# Side-chain replacements in a minibinder for an Alteromonadaceae thioredoxin

The target is a thiol-disulfide isomerase or thioredoxin from Alteromonadaceae, possibly a single domain of it: MRHFSRITRKLCLPVLIVTTLLTQGVMAKQPAPDLLLTTATGQHKLSDYQGQVVYLDFWASWCKPCQRSFPWMNAMQQKYAGRGFTVVAINVDTDRKLADQFLAMLPATFPVAFDPEGTAPALYKVPGMPTSYLIDHTGQLRLAHQGFHIQKQNQYEQEIVTLLEEMESSQ

The starting design is an 81-residue minibinder: MDEELLEQTDEESFERFRRDIRQRVRRRFESEEEFRRFDRRLNRYLDRLWEEIQEYRKEHDDDDDWFYFLFSWEIVEALLR

Here is the predicted structure of the unmutated complex.
């Protein structure tokens, strides 16, 4: 009873608490945890993207707001790749066929990795979907987004531009 | 492609999430009987979570703010204890 009562309250409460307590904004700089990224064509590491600004996105096929974020991420990839920006999207579906169905309808122009074991979201302590992180060109976590809010698309884009300008100023 | 081609209701979305979580948890059990016992507890928890999500959405008009908890392995292990 003691553990179940605490666990039940914690799990029920995080739906409401995560929505109200998680801030959309600036993080204290800390190194982004490295990840082994398993893509359709091979494996590489998140740290291989040092020198670029990275929008790290956690998504799943069951995540309705992810359907709205993918077109925006494609647009950001297309607009800013020439300035050293990339999206890296981590799929967490346990059934790869569901991820593939999603991608057939909403193709990604950016790297997609598959993590059916949930190792990456556990390491990043992702509380729900979608969750995204901005990582600067030195590999530091700068920002986190919980959910995808259509009304904040301009803010999200400006955050990318700010990090690109920082990178450009340091070179 | 047309956004209508990706139609799913909130209930369908949550039911896909439920299946995904159950599949993830299934990997932790060697016995089907032990899994079924835990699965009943898990489904009761997910039913309550769905009720909380529906209550939250009654109070907030913006569909774009919703998301489901991704059960971290830490949370799943706490449920297993």
């Amino acid at each position: 009873m003691r553990h179940f009562s605490r666990i039940t309250r914690k799990l029920c409460l995080p739906v409401l608490i995560v929505t109200t307590l998680l801030t959309q904004g600036v993080m204290a700089k800390q190194p982004a945890p490295d990840l082994l990224l398993t893509t359709a064509t091979g494996q590489h590491k998140l740290s291989d993207y040092q020198g670029q600004v990275v929008y790290l996105d956690f998504w799943a096929s069951w995540c309705k707001p992810c359907q709205r974020s993918f077109p925006w991420m494609n647009a950001m990839q297309q607009k800013y790749a020439g300035r050293g920006f990339t999206v890296v999207a981590i799929n967490v579906d346990t059934d790869r066929k569901l991820a593939d169905q999603f991608l057939a309808m909403l193709p990604a122009t950016f790297p997609v990795a598959f993590d059916p074991e949930g190792t990456a979201p556990a390491l990043y302590k992702v509380p729900g979907m979608p969750t995204s992180y901005l990582i600067d060109h030195t590999g530091q976590l700068r920002l986190a987004h919980q959910g995808f809010h259509i009304q904040k698309q301009n803010q999200y884009e400006q955050e990318i531009v700010t990090l690109l300008e920082e990178m450009e100023s340091s070179q | 492609m047309d956004e209508e081609l990706l139609e799913q209701t909130d209930e369908e979305s949550f039911e896909r999430f439920r299946r995904d979580i159950r599949q993830r948890v299934r990997r932790r059990f060697e016995s089907e009987e032990e899994f079924r016992r835990f699965d009943r507890r898990l489904n009761r928890y997910l039913d309550r979570l769905w009720e909380e999500i529906q209550e939250y959405r009654k109070e907030h008009d913006d569909d774009d703010d919703w998301f489901y908890f991704l059960f971290s392995w830490e949370i799943v292990e706490a449920l297993l204890r």

The site centres on the target's Trp62 and the neighbouring helix bearing Lys64, Gln67 and Arg68, flanked by loops around Thr94 and Gly128. The binder lays its first helix across Trp62 and Thr94, its N-terminal loop against Met105 and Leu106, and its third helix near Arg68 and Met129. All structures and binding outcomes here are computational estimates, and none has been measured.

Each mutant is built on the working design, the best so far, and compared with it. Replaced residues belong to the binder, and the partners they contact belong to the target.

## D20K and D64S

In helix 1, Asp20 packs on Trp62 and hydrogen-bonds to Thr94, close to the like-charged Asp93. In helix 3, Asp64 forms a salt bridge with Arg68. With D20K and D64S, the modelled complex seems far more loosely bound. No reliable pose emerges, so the loss of either carboxylate could be responsible.

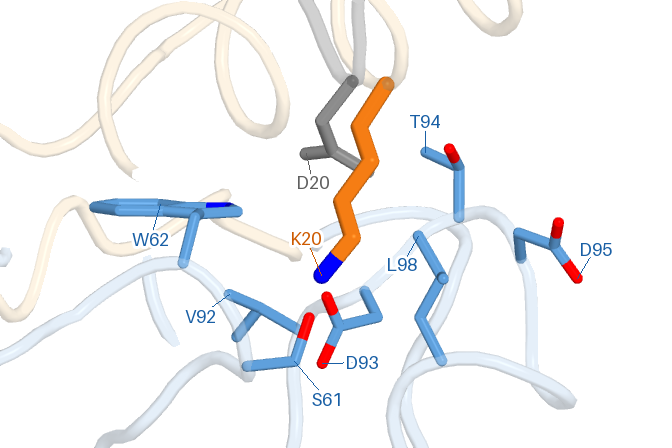
D20K laid onto the earlier pose near target Trp62, Asp93 and Thr94, with the old side chain gray, the new one orange and target residues blue. Throughout, dashed lines are the polar contacts of just the one model drawn; a bond that most other predictions lack is treated as absent in the text.

## Q8L, Q23A and Y68L

Gln8 grazes the Trp62 region, Gln23 hydrogen-bonds to Thr94, and Tyr68 packs on Trp62 while pairing backbones with Met129. These replacements are expected to weaken the complex greatly. All three remove polar groups, but the pose is too uncertain to identify a cause.

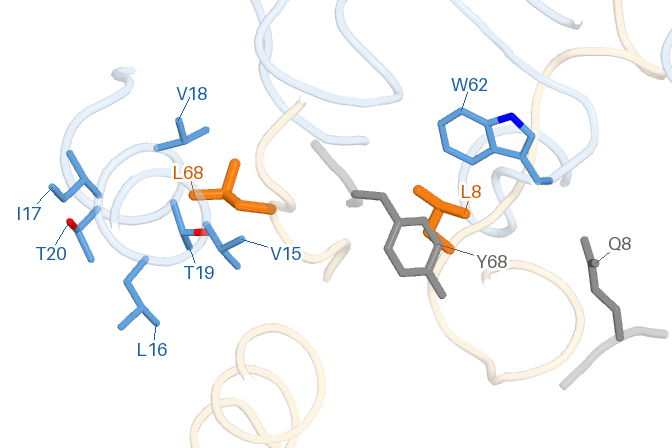
Y68L and Q8L laid onto the earlier pose, with target Val15 to Thr20 and Trp62.

## L6F and F71S

Leu6, in the N-terminal loop, packs on Gln67, Met105 and Leu106, while Phe71, after helix 3, has no stable partner. What L6F and F71S do to predicted binding is strengthen it, and this mutant becomes the working design. Phe6 covers the same largely nonpolar patch, and Ser71 hydrogen-bonds to the Val126 backbone and packs on Pro127. The pose shifts, bringing binder Phe67 onto target Trp62 and Cys63. Either replacement could underlie the gain.

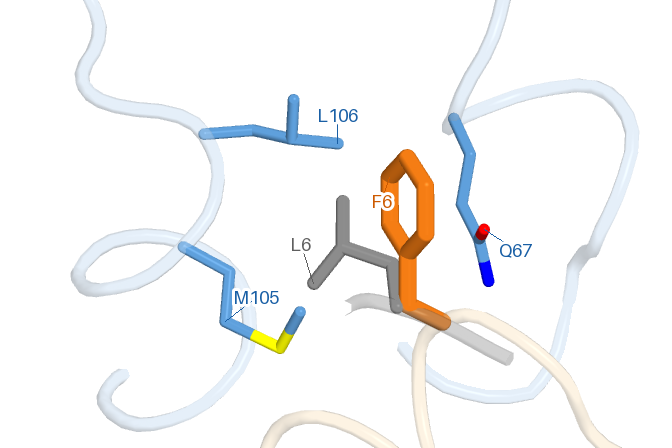
L6F beside target Gln67, Met105 and Leu106.

## D2S, L5E, Q23R and L70I

Asp2 brushes Met105, Leu5 packs on Ser61 and Phe102, Gln23 hydrogen-bonds to Thr94, and Leu70 rests on Trp62. Once these replacements are made, the binder is predicted to grip about as tightly as the working design, which is retained. Arg23 and Ile70 preserve those interactions, while Ser2 and Glu5 lose contact, suggesting that the extreme N-terminus is dispensable.

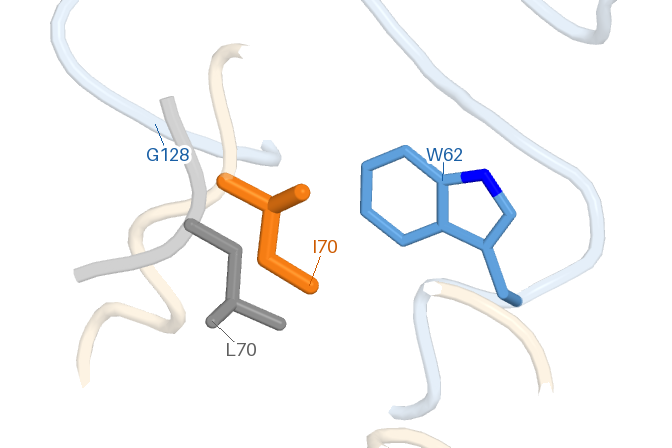
L70I beside target Trp62 and Gly128.

## D2Y, D20E and R24H

Asp2 is peripheral, whereas Asp20 hydrogen-bonds to Thr94 and Arg24 to the backbone of Val92 and Pro116. In this mutant, the predicted interaction is strongly disfavoured. No dependable pose is found. Histidine may be too short to bridge the two loops as arginine does, though its effect is not isolated.

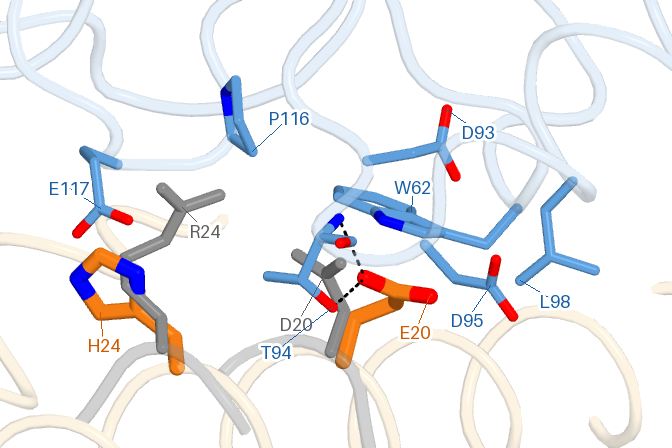
D20E and R24H near target Asp93, Thr94 and Pro116.

## S13W, F67E, F69M and E74V

Ser13 lightly touches Trp62 and Lys64, Phe67 packs along Trp62 to Pro65, Phe69 meets Ile17, and Glu74 skims Pro127. With these replacements, computed binding deteriorates sharply. Trp13 packs on Trp62 and Lys64, Met69 loses contact, and Val74 stays marginal. Glu67 gains salt bridges to Lys64 and Arg68 but leaves Trp62 and Cys63, so charge pairing may be a poor substitute for aromatic packing here.

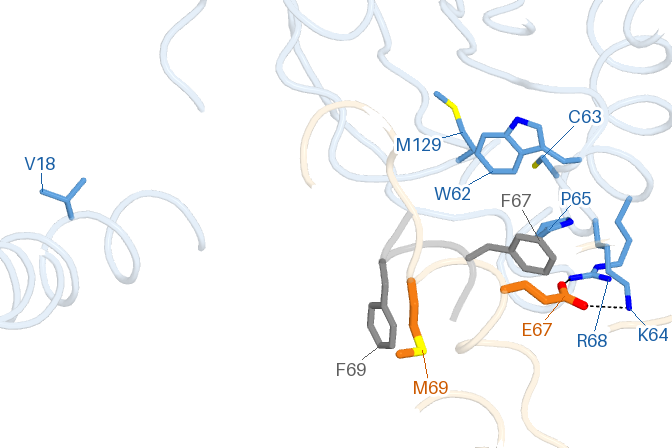
F67E and F69M with target Val18, Trp62 to Pro65 and Arg68.

## Y45R, L49I and D64Y

Tyr45 and Leu49, in helix 2, have no persistent contacts in the working design, while Asp64 packs on Pro65 and pairs with Arg68. With all three replaced, the modelled complex seems more loosely bound. None of the new residues engages the target, and binder Phe67 slips off Trp62. The missing salt bridge is a plausible cause.

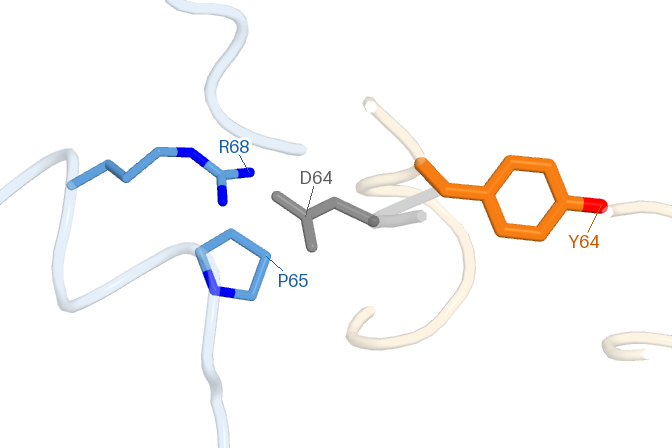
D64Y beside target Pro65 and Arg68.

## R27K and Y45L

Arg27, in helix 1, forms a salt bridge with Glu117, and Tyr45 makes no lasting contact. R27K and Y45L are expected to weaken the complex. Lys27 keeps the bridge, yet binder Phe67 leaves Trp62 and binder Ser71 loses its bond to Val126. Local contacts do not explain these losses.

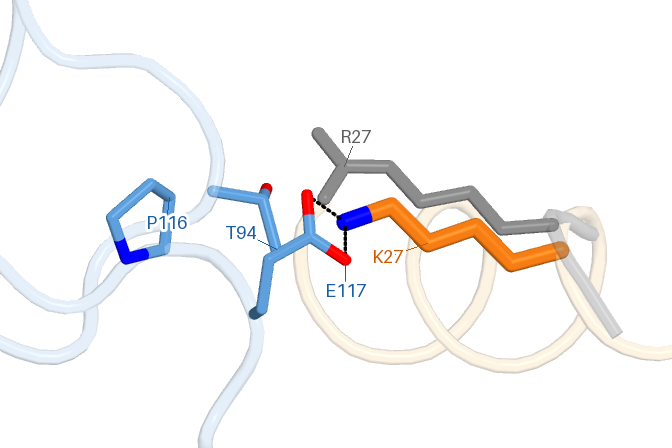
R27K near target Thr94, Pro116 and Glu117.

## D2E, S13Q and L70K

Asp2 and Ser13 make only glancing contacts, while Leu70 packs on Trp62. These replacements greatly weaken predicted binding. Glu2 is disengaged and Gln13 hydrogen-bonds to the Trp62 backbone, but Lys70 abandons that residue and binder Asp64 loses Arg68. A charged side chain probably covers the indole less well than leucine.

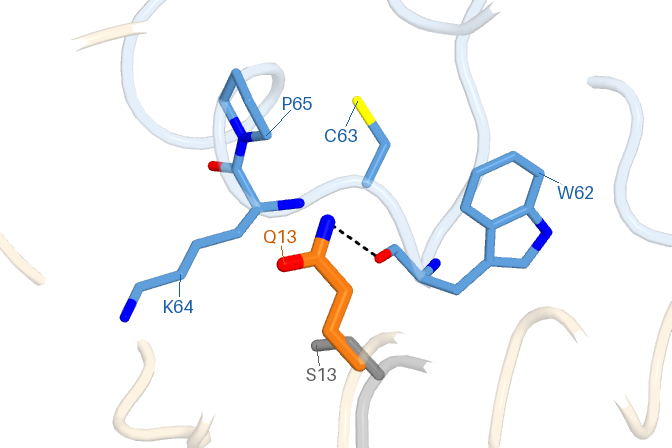
S13Q beside target Trp62, Cys63, Lys64 and Pro65.

## T9Y, S13I, R16I and F17L

Thr9, Ser13 and Arg16 graze Lys64 or Trp62, and Phe17 packs on Trp62. Once all four are replaced, the binder is expected to grip far more loosely. No credible pose results. Losing the Phe17 ring may matter, as may putting two β-branched isoleucines into helix 1.

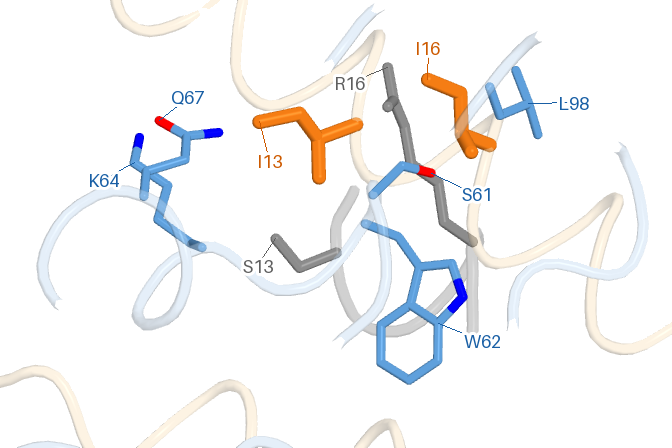
R16I and S13I near target Ser61, Trp62 and Lys64.

## E3D, D20E, E52P and F67Y

Glu3 brushes Met105 and Glu52 has no steady partner, while Asp20 holds Thr94 and Phe67 covers Trp62 to Pro65. In this mutant, the computed interaction is heavily disfavoured. Glu20 reproduces the aspartate's contacts, but Tyr67 loses Trp62 and Cys63. Its hydroxyl may fit poorly, and Pro52, which lacks an amide hydrogen, may distort helix 2.

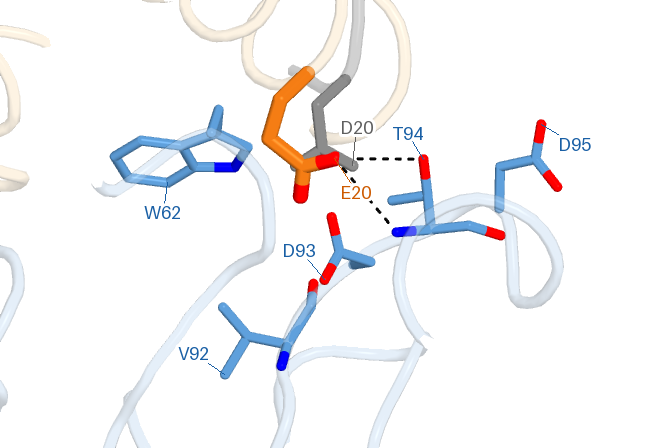
D20E beside target Trp62, Asp93 and Thr94.

## D2G, D10L, W73F and E74K

Asp10 forms a salt bridge with Lys64, Trp73 in helix 4 packs on Pro121 and Ala122, and Asp2 and Glu74 lie at the margins. With these replacements, predicted binding falls steeply. Leu10 hardly reaches Lys64, Phe73 slides toward Glu117, and Lys74 settles on Pro127. The lost charge pair and the smaller ring are both candidate causes.

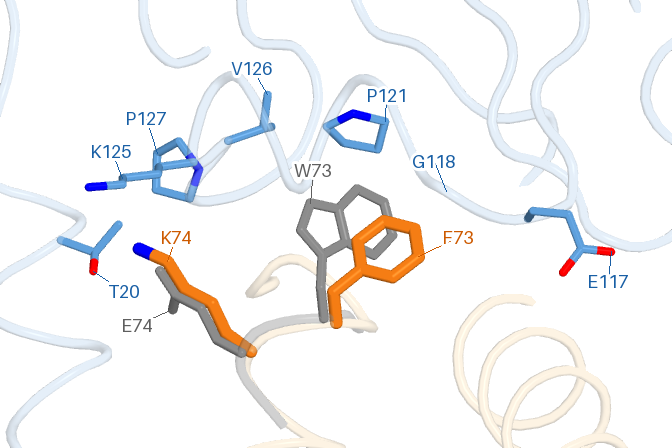
W73F and E74K near target Glu117, Pro121 and Pro127.

## Y68P, F69H and W73E

Tyr68 now packs on Leu21, Gln146 and Gly147 and hydrogen-bonds to His149. Phe69 meets Ile17, and Trp73 covers Pro121 and Ala122. With these three replaced, the modelled complex seems much more loosely bound. His69 finds contacts around Gly128, but Pro68 retains little and Glu73 none. Proline probably disturbs helix 3, and glutamate ill suits a nonpolar patch.

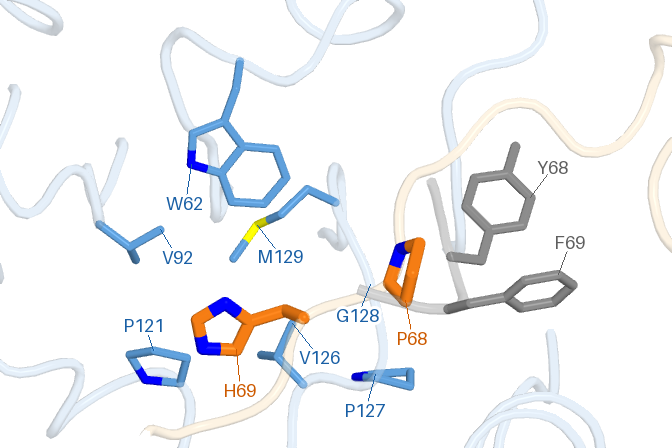
Y68P and F69H near target Trp62, Pro121 and Val126 to Met129.

## R24F, Y68L and W73I

Arg24 hydrogen-bonds to the Val92 and Pro116 backbone, Tyr68 lies against Gln146, and Trp73 against Pro121. These replacements are expected to weaken the complex markedly. Phe24 packs on Thr94 and Glu117 but cannot donate those bonds, Ile73 leaves Pro121, and Leu68 scarcely meets the target. Together these losses may unseat the binder.

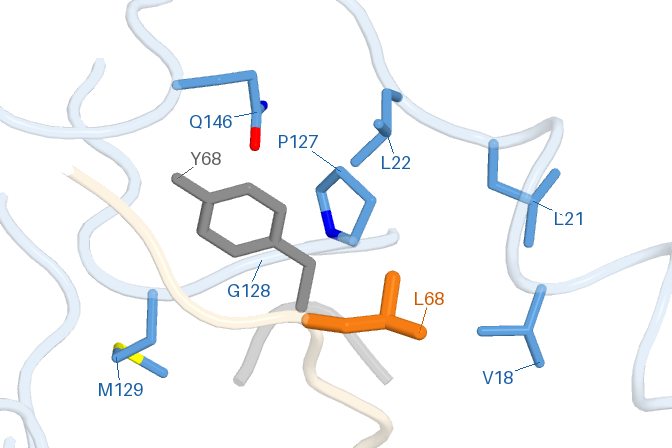
Y68L near target Leu21, Gly128, Met129 and Gln146.

## L5A, Y68L and F69M

Leu5 packs on Ser61 and Phe102, Tyr68 on Leu21, Gln146 and Gly147, and Phe69 on Ile17. These replacements greatly strengthen predicted binding, and the mutant becomes the working design. In a shifted pose, Ala5 is disengaged, Leu68 packs on Gly128, Gln146 and Gly147, and Met69 meets Ile7. Leucine may fit well against the glycines' exposed backbone. However, Y68L and F69M both appear in much poorer mutants, so any benefit seems to depend on the accompanying changes.

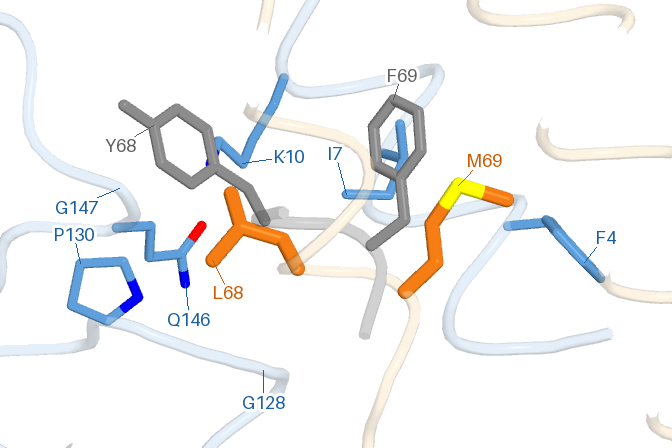
Y68L and F69M near target Ile7, Gly128, Gln146 and Gly147.

## D20G and E52D

Asp20 hydrogen-bonds to the side chain and backbone of Thr94, while Glu52 remains off the interface. Once both are replaced, the binder is predicted to grip far more loosely. Gly20 only skims Thr94, and Asp52 contacts nothing. D20G is the likelier cause, since glycine both removes the carboxylate and destabilises helices.

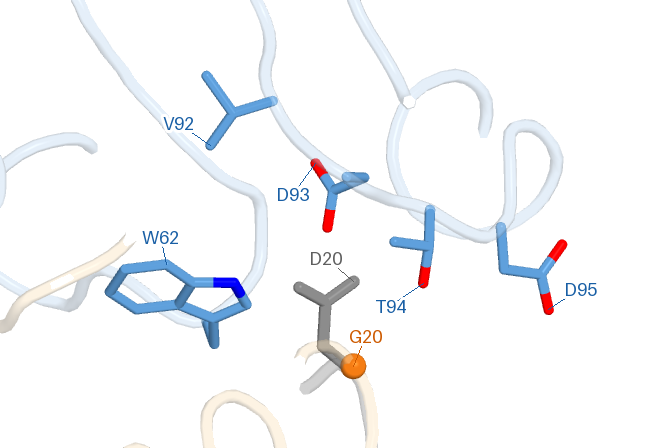
D20G beside target Trp62, Asp93 and Thr94.

## E4D, S13L, Q23L and F38V

Glu4 and Phe38 have no stable partners, Ser13 grazes Trp62 and Lys64, and Gln23 packs on Thr94. In this mutant the predicted interaction is favoured, and all four replacements are kept. Asp4 and Val38 remain uninvolved, while Leu13 packs on Trp62 and Lys64, and Leu23 on Thr94 and Asp95. The helix-favouring leucines plausibly add buried surface, although mutants that filled position 13 with tryptophan or glutamine fare poorly, and no replacement is isolated.

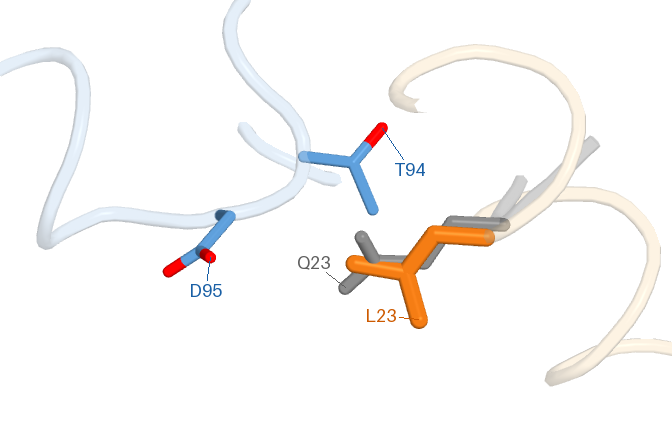
Q23L beside target Thr94 and Asp95.

## The final design

The best design carries E4D, L5A, L6F, S13L, Q23L, F38V, Y68L, F69M and F71S: MDEDAFEQTDEELFERFRRDIRLRVRRRFESEEEFRRVDRRLNRYLDRLWEEIQEYRKEHDDDDDWFLMLSSWEIVEALLR

Its interface is modelled with confidence, and it is predicted to bind far better than the starting design.

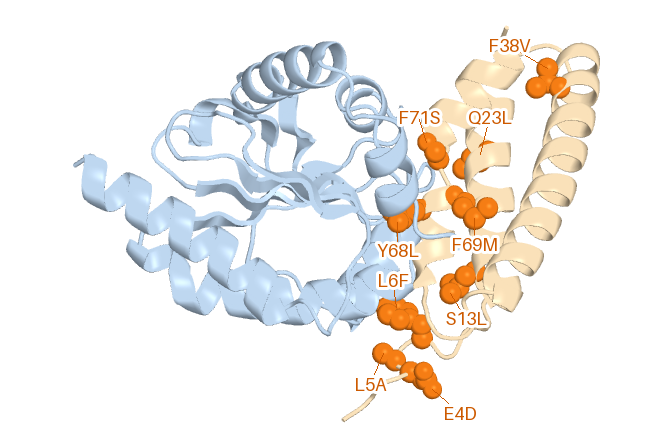
The final complex, with the target pale blue, the binder pale orange and side chains that differ from the start as orange spheres.

## What the target asks of a binder

The predictions favour nonpolar cover for the target's Trp62, supplied by binder Leu13, Phe17, Phe67 and Leu70. Around this centre, binder Phe6 occupies the Met105 and Leu106 patch, Leu68 lies against Gly128 and Gln146, and Trp73 covers Pro121 and Ala122.

Polar groups appear to set the position. Acidic binder residues at 10 and 64 pair with target Lys64 and Arg68. Binder Asp20, Arg24 and Arg27 hydrogen-bond to the Thr94 loop, with Leu23 packing alongside, and the small Ser71 reaches the target's Val126 backbone.

The predictions disfavour mutants that put charge at binder positions 67, 70 or 73, remove the carboxylates at 10, 20 or 64, replace Arg24, shrink Trp73, or introduce proline or glycine into a helix. Because every mutant combines replacements, these preferences remain inferences.